The target was an HTH arsR-type domain-containing protein from a Poribacteria bacterium, possibly a single domain of it, and the binder was a nanobody of 118 residues. Every structure and every effect of a sequence change described here was computed, not measured.

Target sequence: MVLFLILCREECCVCELEAITGWEQSRISHQLRLLRLSGLVESRREGKYVIYFVPERIKEDELFRAIYHRAELPSEIVDKIRFVKSLRMRESGETEASRGAMANG

Starting nanobody, numbered sequentially along the chain: QVQLQESGGGLVQPGGSLRLSCAASGSTISTYVVGWYRQVPGKERELVATISPDGETYFADSARGRFTISRGNAKNTVYLQMNNLKPEDTAVYYCWSLLRDDPDSSTWGQGTQVTVSS

The starting design sat against the target with both its framework and its loops. Framework residues Tyr37, Arg45, Trp108 and, at the base of CDR3, Trp96 met the target's helical Glu18 and Ala19 and the nearby Gly22. The binder's Glu44 and Arg45 formed salt bridges with target Arg27 and Glu24. From CDR2, Thr50 and Tyr58 rested against target Phe83. The rest of CDR3 reached the target's Cys15, Lys48, Tyr49 and the loop around Met89, partly through backbone hydrogen bonds.

Each step was compared with the parent, the best design up to that point.

## Step 1: D102E

D102E left predicted binding about the same. The binder's Asp102 had used its backbone to hydrogen-bond with target Tyr49, whereas the longer glutamate formed a salt bridge with target Lys48. One polar contact apparently paid for the other, and the edit was not kept.

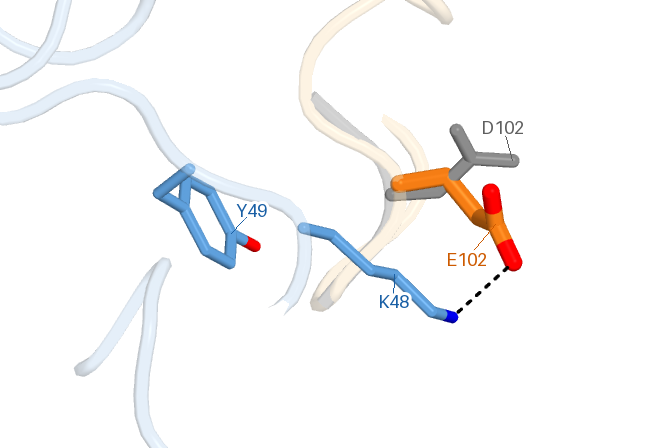
D102E beside target Lys48 and Tyr49, with the old side chain gray, the new one orange and target residues blue, as in all close-ups. Throughout, dashed lines are the polar contacts of just the one model drawn; only those that persist from model to model count as bonds in the text.

## Step 2: T31N/D54E/E56R/L98N

T31N/D54E/E56R/L98N gave a large predicted loss and was dropped. The variant could not be placed reliably on the target. Of the edited residues, only Leu98 had made steady contacts, against target Cys15 and Met89. A small polar amide plausibly suited those sulfur-containing side chains poorly, though its effect was not isolated.

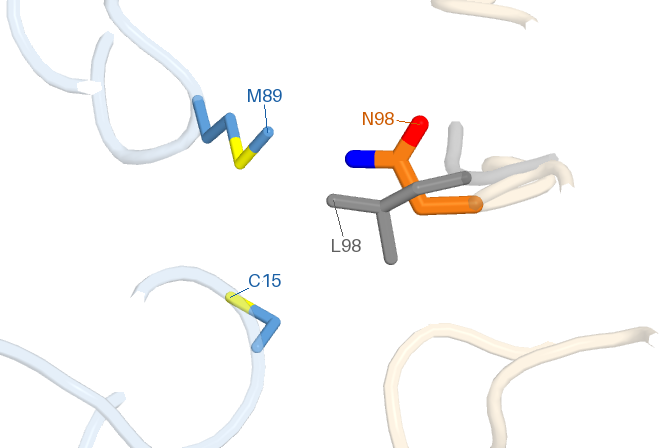
L98N near target Cys15 and Met89, with the variant laid onto the parent's pose.

## Step 3: T50D/R100G/D101T/S106N

The predicted effect of T50D/R100G/D101T/S106N was strongly negative, and the parent stayed. No dependable pose emerged. The edits put a charge where Thr50 had touched target Phe83 and removed the Arg100 side chain from target Leu87, Arg88 and Met89. They also replaced Asp101 and Ser106, the partners of target Lys48 and Glu18. Any of these could have contributed.

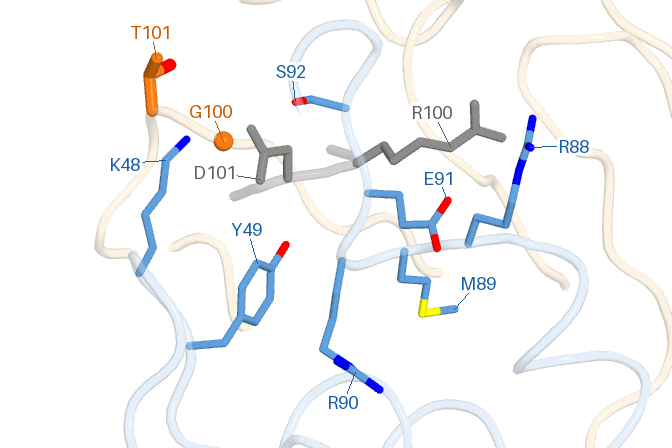
D101T and R100G overlaid on the parent's pose, near target Lys48, Tyr49 and Arg88 through Ser92.

## Step 4: T31N/E56K/T57I/L98N

T31N/E56K/T57I/L98N was predicted to diminish binding sharply and was discarded. The pose was again uncertain. The binder's Thr57 had only grazed target Phe83, and Thr31 and Glu56 had no steady partners. Leu98 was once more the only firm contact replaced, which cast suspicion on L98N, although T31N was also shared with step 2.

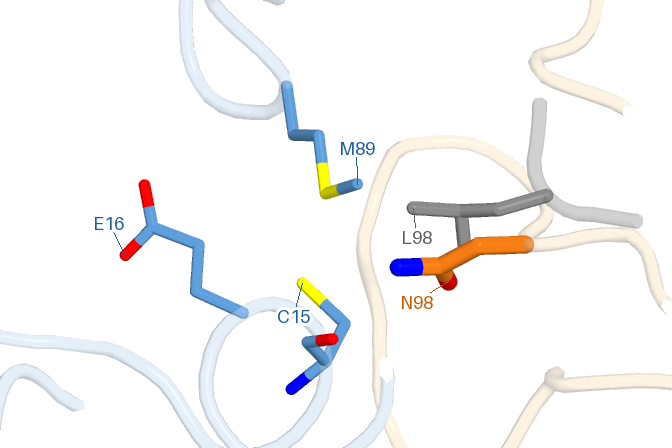
L98N overlaid on the parent's pose, near target Cys15, Glu16 and Met89.

## Step 5: L98Y

L98Y brought a predicted gain and became the parent. Tyrosine kept the leucine's contacts with target Cys15 and Met89 and added hydrogen bonds to target Tyr49 and the Met89 backbone. The site seemed to suit a side chain with a nonpolar body and a polar tip.

Elsewhere, the binder's Val33 came against target Leu87, while Arg45 lost its salt bridge to target Glu24 and Trp96 lost contact with target Glu18.

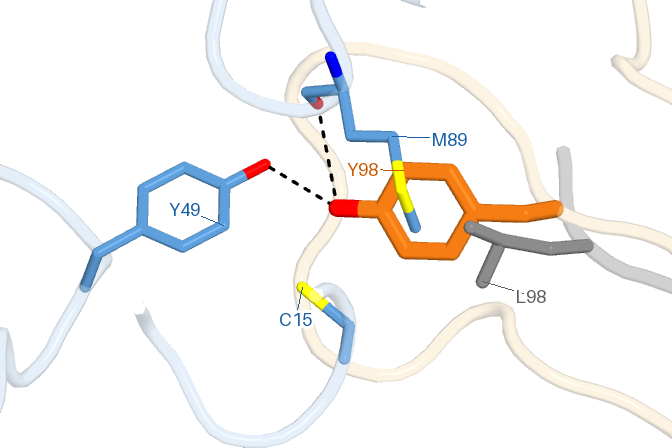
L98Y among target Cys15, Tyr49 and Met89.

## Step 6: T31D/D54E/L99R/D101Y

T31D/D54E/L99R/D101Y was predicted to boost binding, and all four edits were carried forward. Tyr101 gave up the aspartate's salt bridge with target Lys48 and lay against that lysine instead, while preserving the backbone hydrogen bonds to target Lys48, Tyr49 and Met89. Glu54 kept the salt bridge to target Arg88 that Asp54 had made in the parent.

Binder positions 31 and 99 had no steady contacts before or after, and Trp96 settled back against target Glu18. No single edit could be credited.

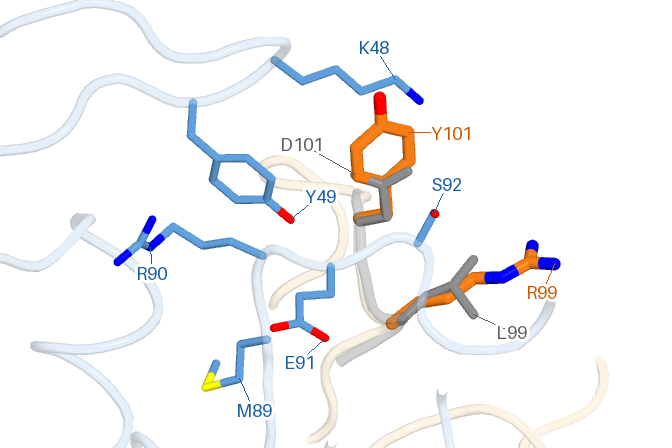
D101Y and L99R near target Lys48, Tyr49 and Met89 through Ser92.

## Step 7: E56R

For E56R, the predicted effect was neutral. The binder's Glu56 had lacked a steady partner, whereas arginine hydrogen-bonded to both the side chain and the backbone of target Ser86. Such bonds may have done little more than replace bonds to water. The parent was retained.

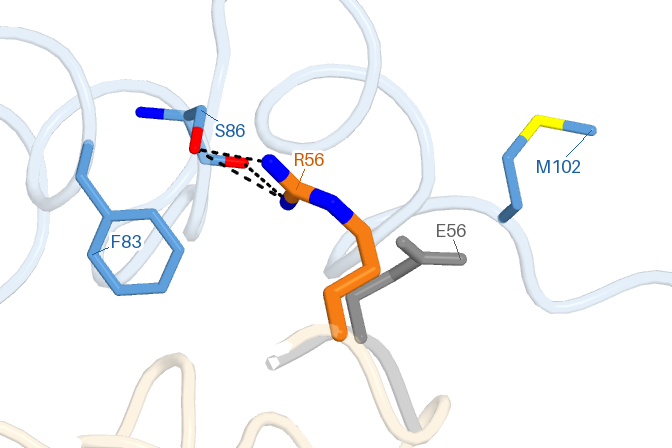
E56R near target Phe83, Ser86 and Met102.

## Step 8: T50S/Y98K/Y101F/P103F

A steep predicted loss followed T50S/Y98K/Y101F/P103F, which was set aside. The variant had no trustworthy pose. Lysine replaced the Tyr98 ring beside target Cys15 and Met89, and phenylalanine replaced the rigid Pro103 against target Lys48 and Tyr49. Both looked more disruptive than trimming a methyl from binder position 50 or a hydroxyl from 101, but the effects could not be separated.

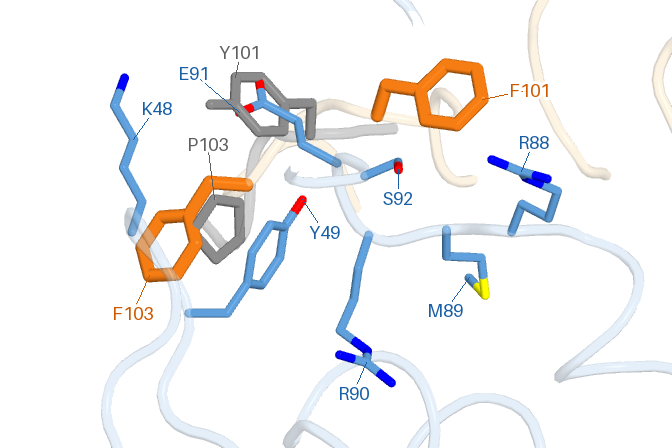
Y101F and P103F near target Lys48, Tyr49 and Arg88 through Ser92.

## Step 9: Y58F

Y58F made no appreciable difference to predicted binding and was not adopted. The binder's Tyr58 had rested on target Phe83, and phenylalanine touched that ring along with target Asp79 and Lys80. The hydroxyl appeared dispensable for sitting against this helix.

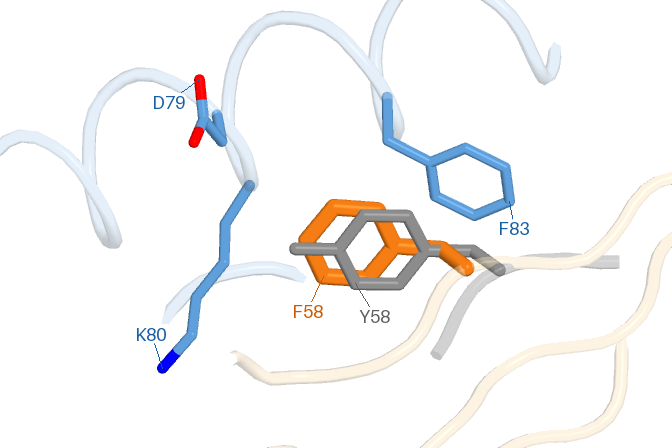
Y58F against target Asp79, Lys80 and Phe83.

## Step 10: W96L

W96L was predicted to diminish binding greatly, so the tryptophan stayed. The binder's Trp96 had spanned target Glu18, Ala19 and Met89, but leucine reached only the first two. Tyr98 also lost its contact with target Met89 and its hydrogen bonds to that residue and Tyr49.

New contacts from binder Glu56, Tyr98 and Arg100 to target Arg90, Ala19 and Leu87, respectively, did not compensate. The broad indole probably both covered the target and held Tyr98 in position.

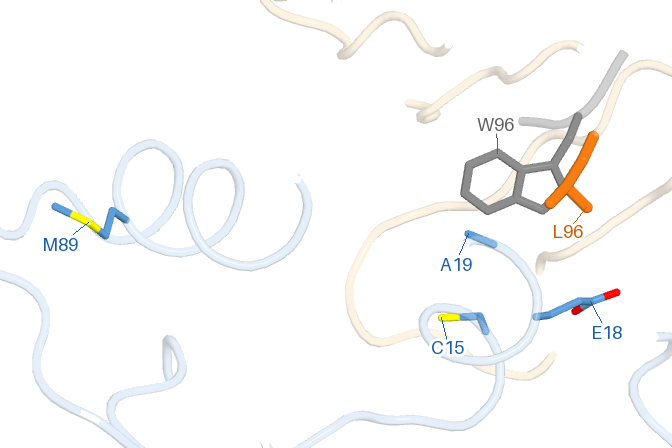
W96L among target Cys15, Glu18, Ala19 and Met89.

## Step 11: W96R/Y98Q/R100Y/Y101L

W96R/Y98Q/R100Y/Y101L had a strongly negative predicted effect and went no further. No reliable pose was found. All four original residues had touched target Met89 through side chain or backbone. Swapping the rings of Trp96 and Tyr98 for flexible polar chains may have undone that cluster, though the other edits could also have mattered.

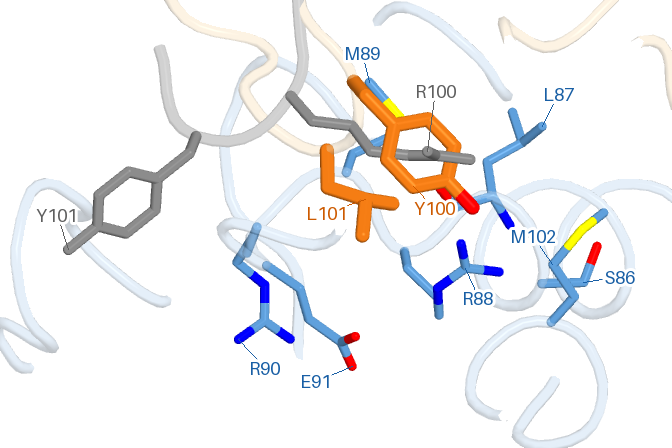
Y101L and R100Y laid onto the parent's pose, near target Ser86 through Glu91 and Met102.

## Step 12: S52Q

With S52Q came a predicted loss, and the serine was kept. The binder's Ser52 had only brushed target Leu87, while glutamine hydrogen-bonded to the backbone of target Ser86. Binder Leu47 also reached target Phe83.

However, binder Val33 left target Leu87, Trp96 left Glu18, and Arg45 lost its hydrogen bond to the Gly22 backbone. The longer side chain seemed to have shifted the nanobody, winning a local bond at a cost across the interface.

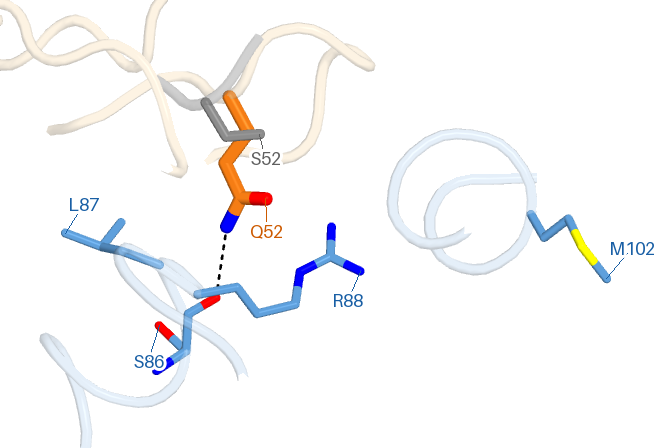
S52Q near target Ser86, Leu87, Arg88 and Met102.

## Step 13: D31T/E54D/Y98L/Y101D

D31T/E54D/Y98L/Y101D produced a large predicted loss and was not carried forward. It restored the starting sequence except for Arg99. Leu98 still touched target Cys15 and Met89 but lacked the tyrosine's hydrogen bonds, and Asp101 kept its backbone bonds without lying against target Lys48 or Glu91.

Binder position 31 remained without a partner, Asp54 still paired with target Arg88, and Ser106 gained a hydrogen bond to target Gln25. The result agreed with step 5 on the value of Tyr98 and suggested that Arg99 alone could not sustain the earlier predicted gains.

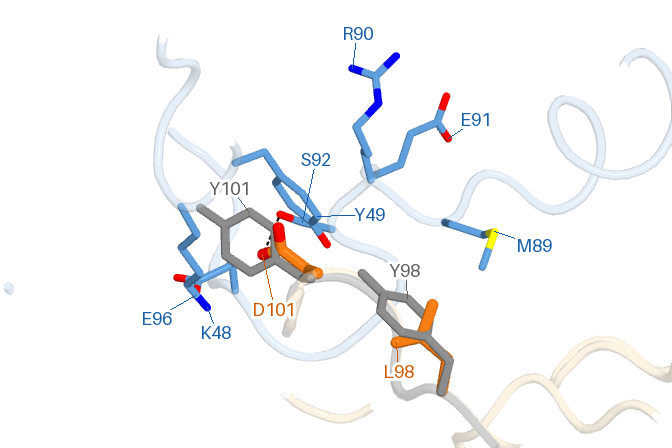
Y101D and Y98L near target Lys48, Tyr49, Met89 through Ser92, and Glu96.

## Step 14: T50I/Y101W/P103R/S106T

Predicted binding fell sharply with T50I/Y101W/P103R/S106T, leaving the parent in place. The variant's placement was uncertain. Arginine replaced Pro103 next to target Lys48, possibly adding charge repulsion and loosening CDR3. The other edits enlarged residues that had met target Phe83, Lys48 and Glu18, so the cause stayed unresolved.

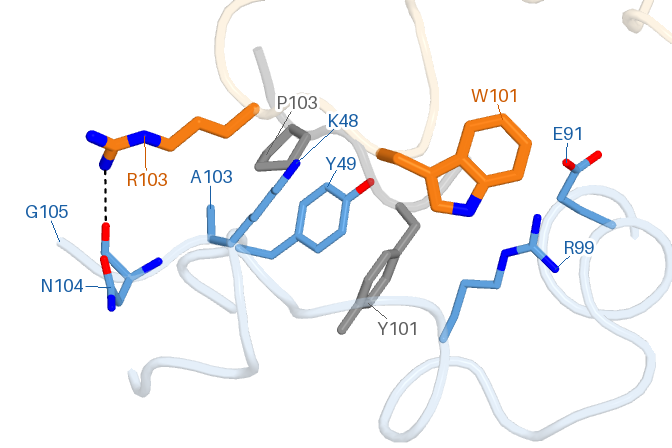
Y101W and P103R with target residues including Lys48, Tyr49 and Glu91.

## Step 15: T50V/W96H/D102Y/P103W

The predicted effect of T50V/W96H/D102Y/P103W was heavily negative, and it was discarded without a dependable pose. Histidine offered a smaller ring than Trp96 for spanning target Ala19 and Met89, while two bulky aromatics replaced Asp102 and Pro103 beside target Tyr49. Either could have upset CDR3, and the contribution of Val50 near target Phe83 was unknown.

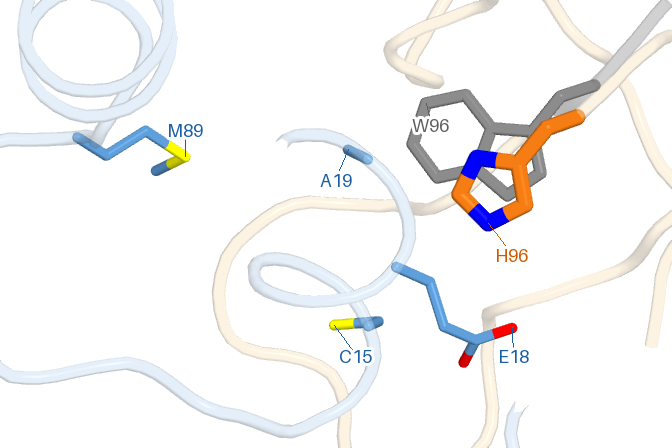
W96H near target Cys15, Glu18, Ala19 and Met89.

## Step 16: V33Y/E54S/W96D/Y101S

V33Y/E54S/W96D/Y101S was predicted to diminish binding severely and was dropped. It too could not be placed with confidence. Aspartate at binder position 96 removed the indole and would have put a negative charge near target Glu18. The variant also enlarged Val33 beside target Leu87, removed the charge that had paired with target Arg88, and lost the Tyr101 ring, so no edit could be singled out.

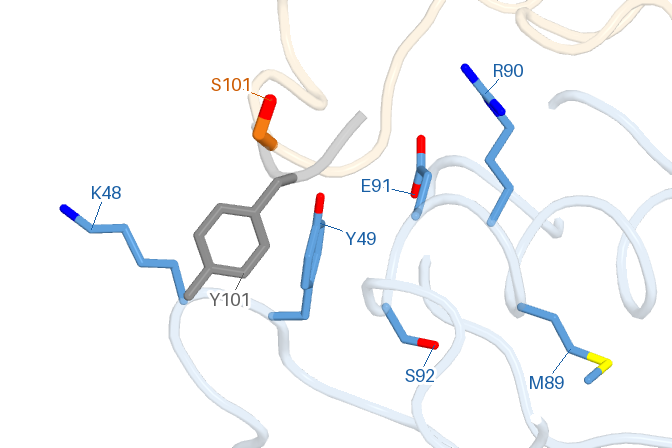
Y101S near target Lys48, Tyr49 and Met89 through Ser92.

## Step 17: W96Y

W96Y led to a large predicted loss, and the parent was unchanged. This edit alone left the nanobody without a reliable pose. An aromatic ring was evidently not enough at binder position 96. Together with W96L, the result suggested that the surface formed by target Glu18, Ala19 and Met89 called for tryptophan's particular size and shape.

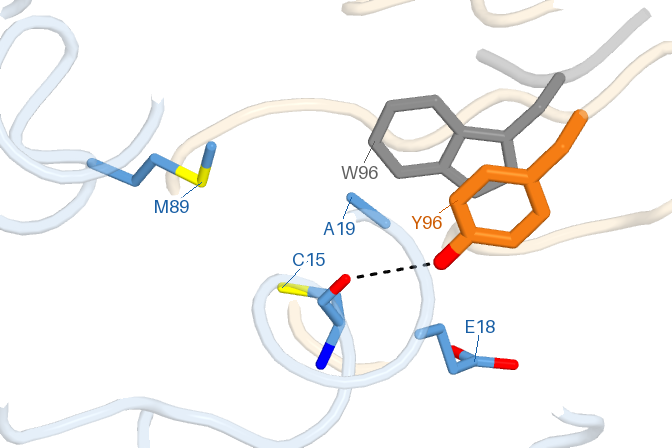
W96Y near target Cys15, Glu18, Ala19 and Met89.

## Step 18: D31T/T50I/E56R/Y101G

D31T/T50I/E56R/Y101G yielded a predicted gain and became the parent. Ile50 kept the threonine's contact with target Phe83 using a fully nonpolar side chain. Arg56 also lay against that ring and hydrogen-bonded to target Ser86. Thr31 made no steady contact, and binder Val33 lost touch with target Leu87.

Gly101 gave up the tyrosine's contacts with target Lys48, Glu91 and Ser92 but retained backbone hydrogen bonds to Tyr49 and Met89, so a side chain was not required there. Better coverage of Phe83 may have helped. Still, E56R alone had been neutral and T50I had been part of the predicted loss in step 14, so the credit belonged to the combination.

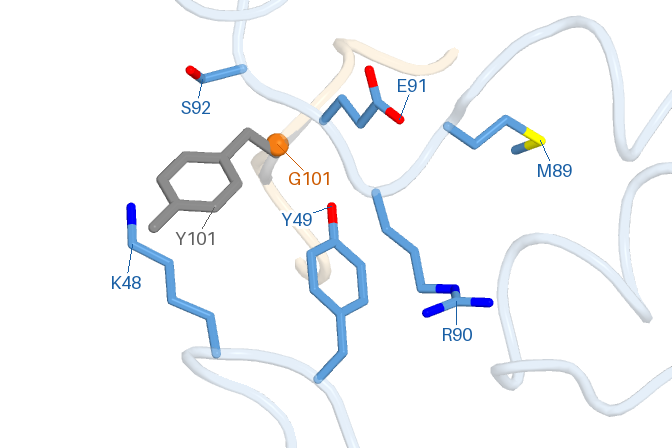
Y101G near target Lys48, Tyr49 and Met89 through Ser92.

## The final design

The best design overall came from step 18. It differed from the start by T50I/D54E/E56R/L98Y/L99R/D101G and showed a large predicted gain, with a confidently modelled interface.

Final sequence: QVQLQESGGGLVQPGGSLRLSCAASGSTISTYVVGWYRQVPGKERELVAIISPEGRTYFADSARGRFTISRGNAKNTVYLQMNNLKPEDTAVYYCWSYRRGDPDSSTWGQGTQVTVSS

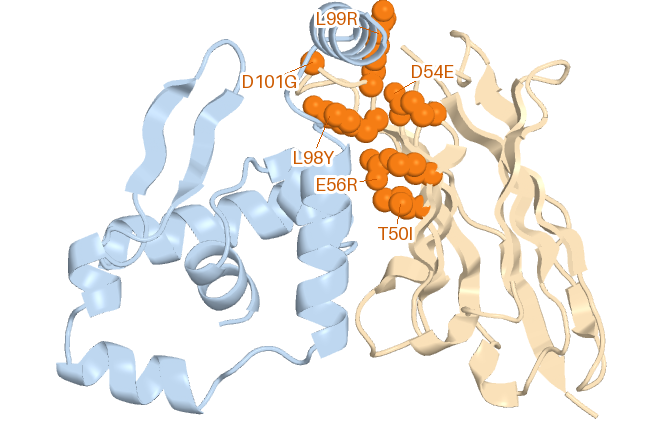
The final complex, with the target pale blue, the binder pale orange and side chains that differ from the start as orange spheres.

## What the predictions favored

The clearest preferences lay around target Met89. The predictions favored tryptophan at binder position 96, spanning target Glu18, Ala19 and Met89, and tyrosine at 98, combining nonpolar contact with hydrogen bonds to target Tyr49 and the Met89 backbone. At binder positions 101 and 102, backbone hydrogen bonds seemed to matter more than a particular side chain. Pro103 stayed against target Lys48 and Tyr49, though it was never tested alone.

Target Phe83 accepted a nonpolar residue at binder position 50, the long arginine at 56, and either tyrosine or phenylalanine at 58. Binder Tyr37, Arg45, Ser106 and Trp108 held the target's Glu18 to Gly22 stretch throughout the parents, and Glu44 paired with target Arg27 in the final design.

The predictions argued against replacing Trp96 or lengthening Ser52 to glutamine, and, less directly, against asparagine, glutamine or lysine at binder position 98. An added salt bridge or hydrogen bond was not enough by itself. The favored designs kept Trp96 and Tyr98 in place and the CDR3 backbone paired with the target.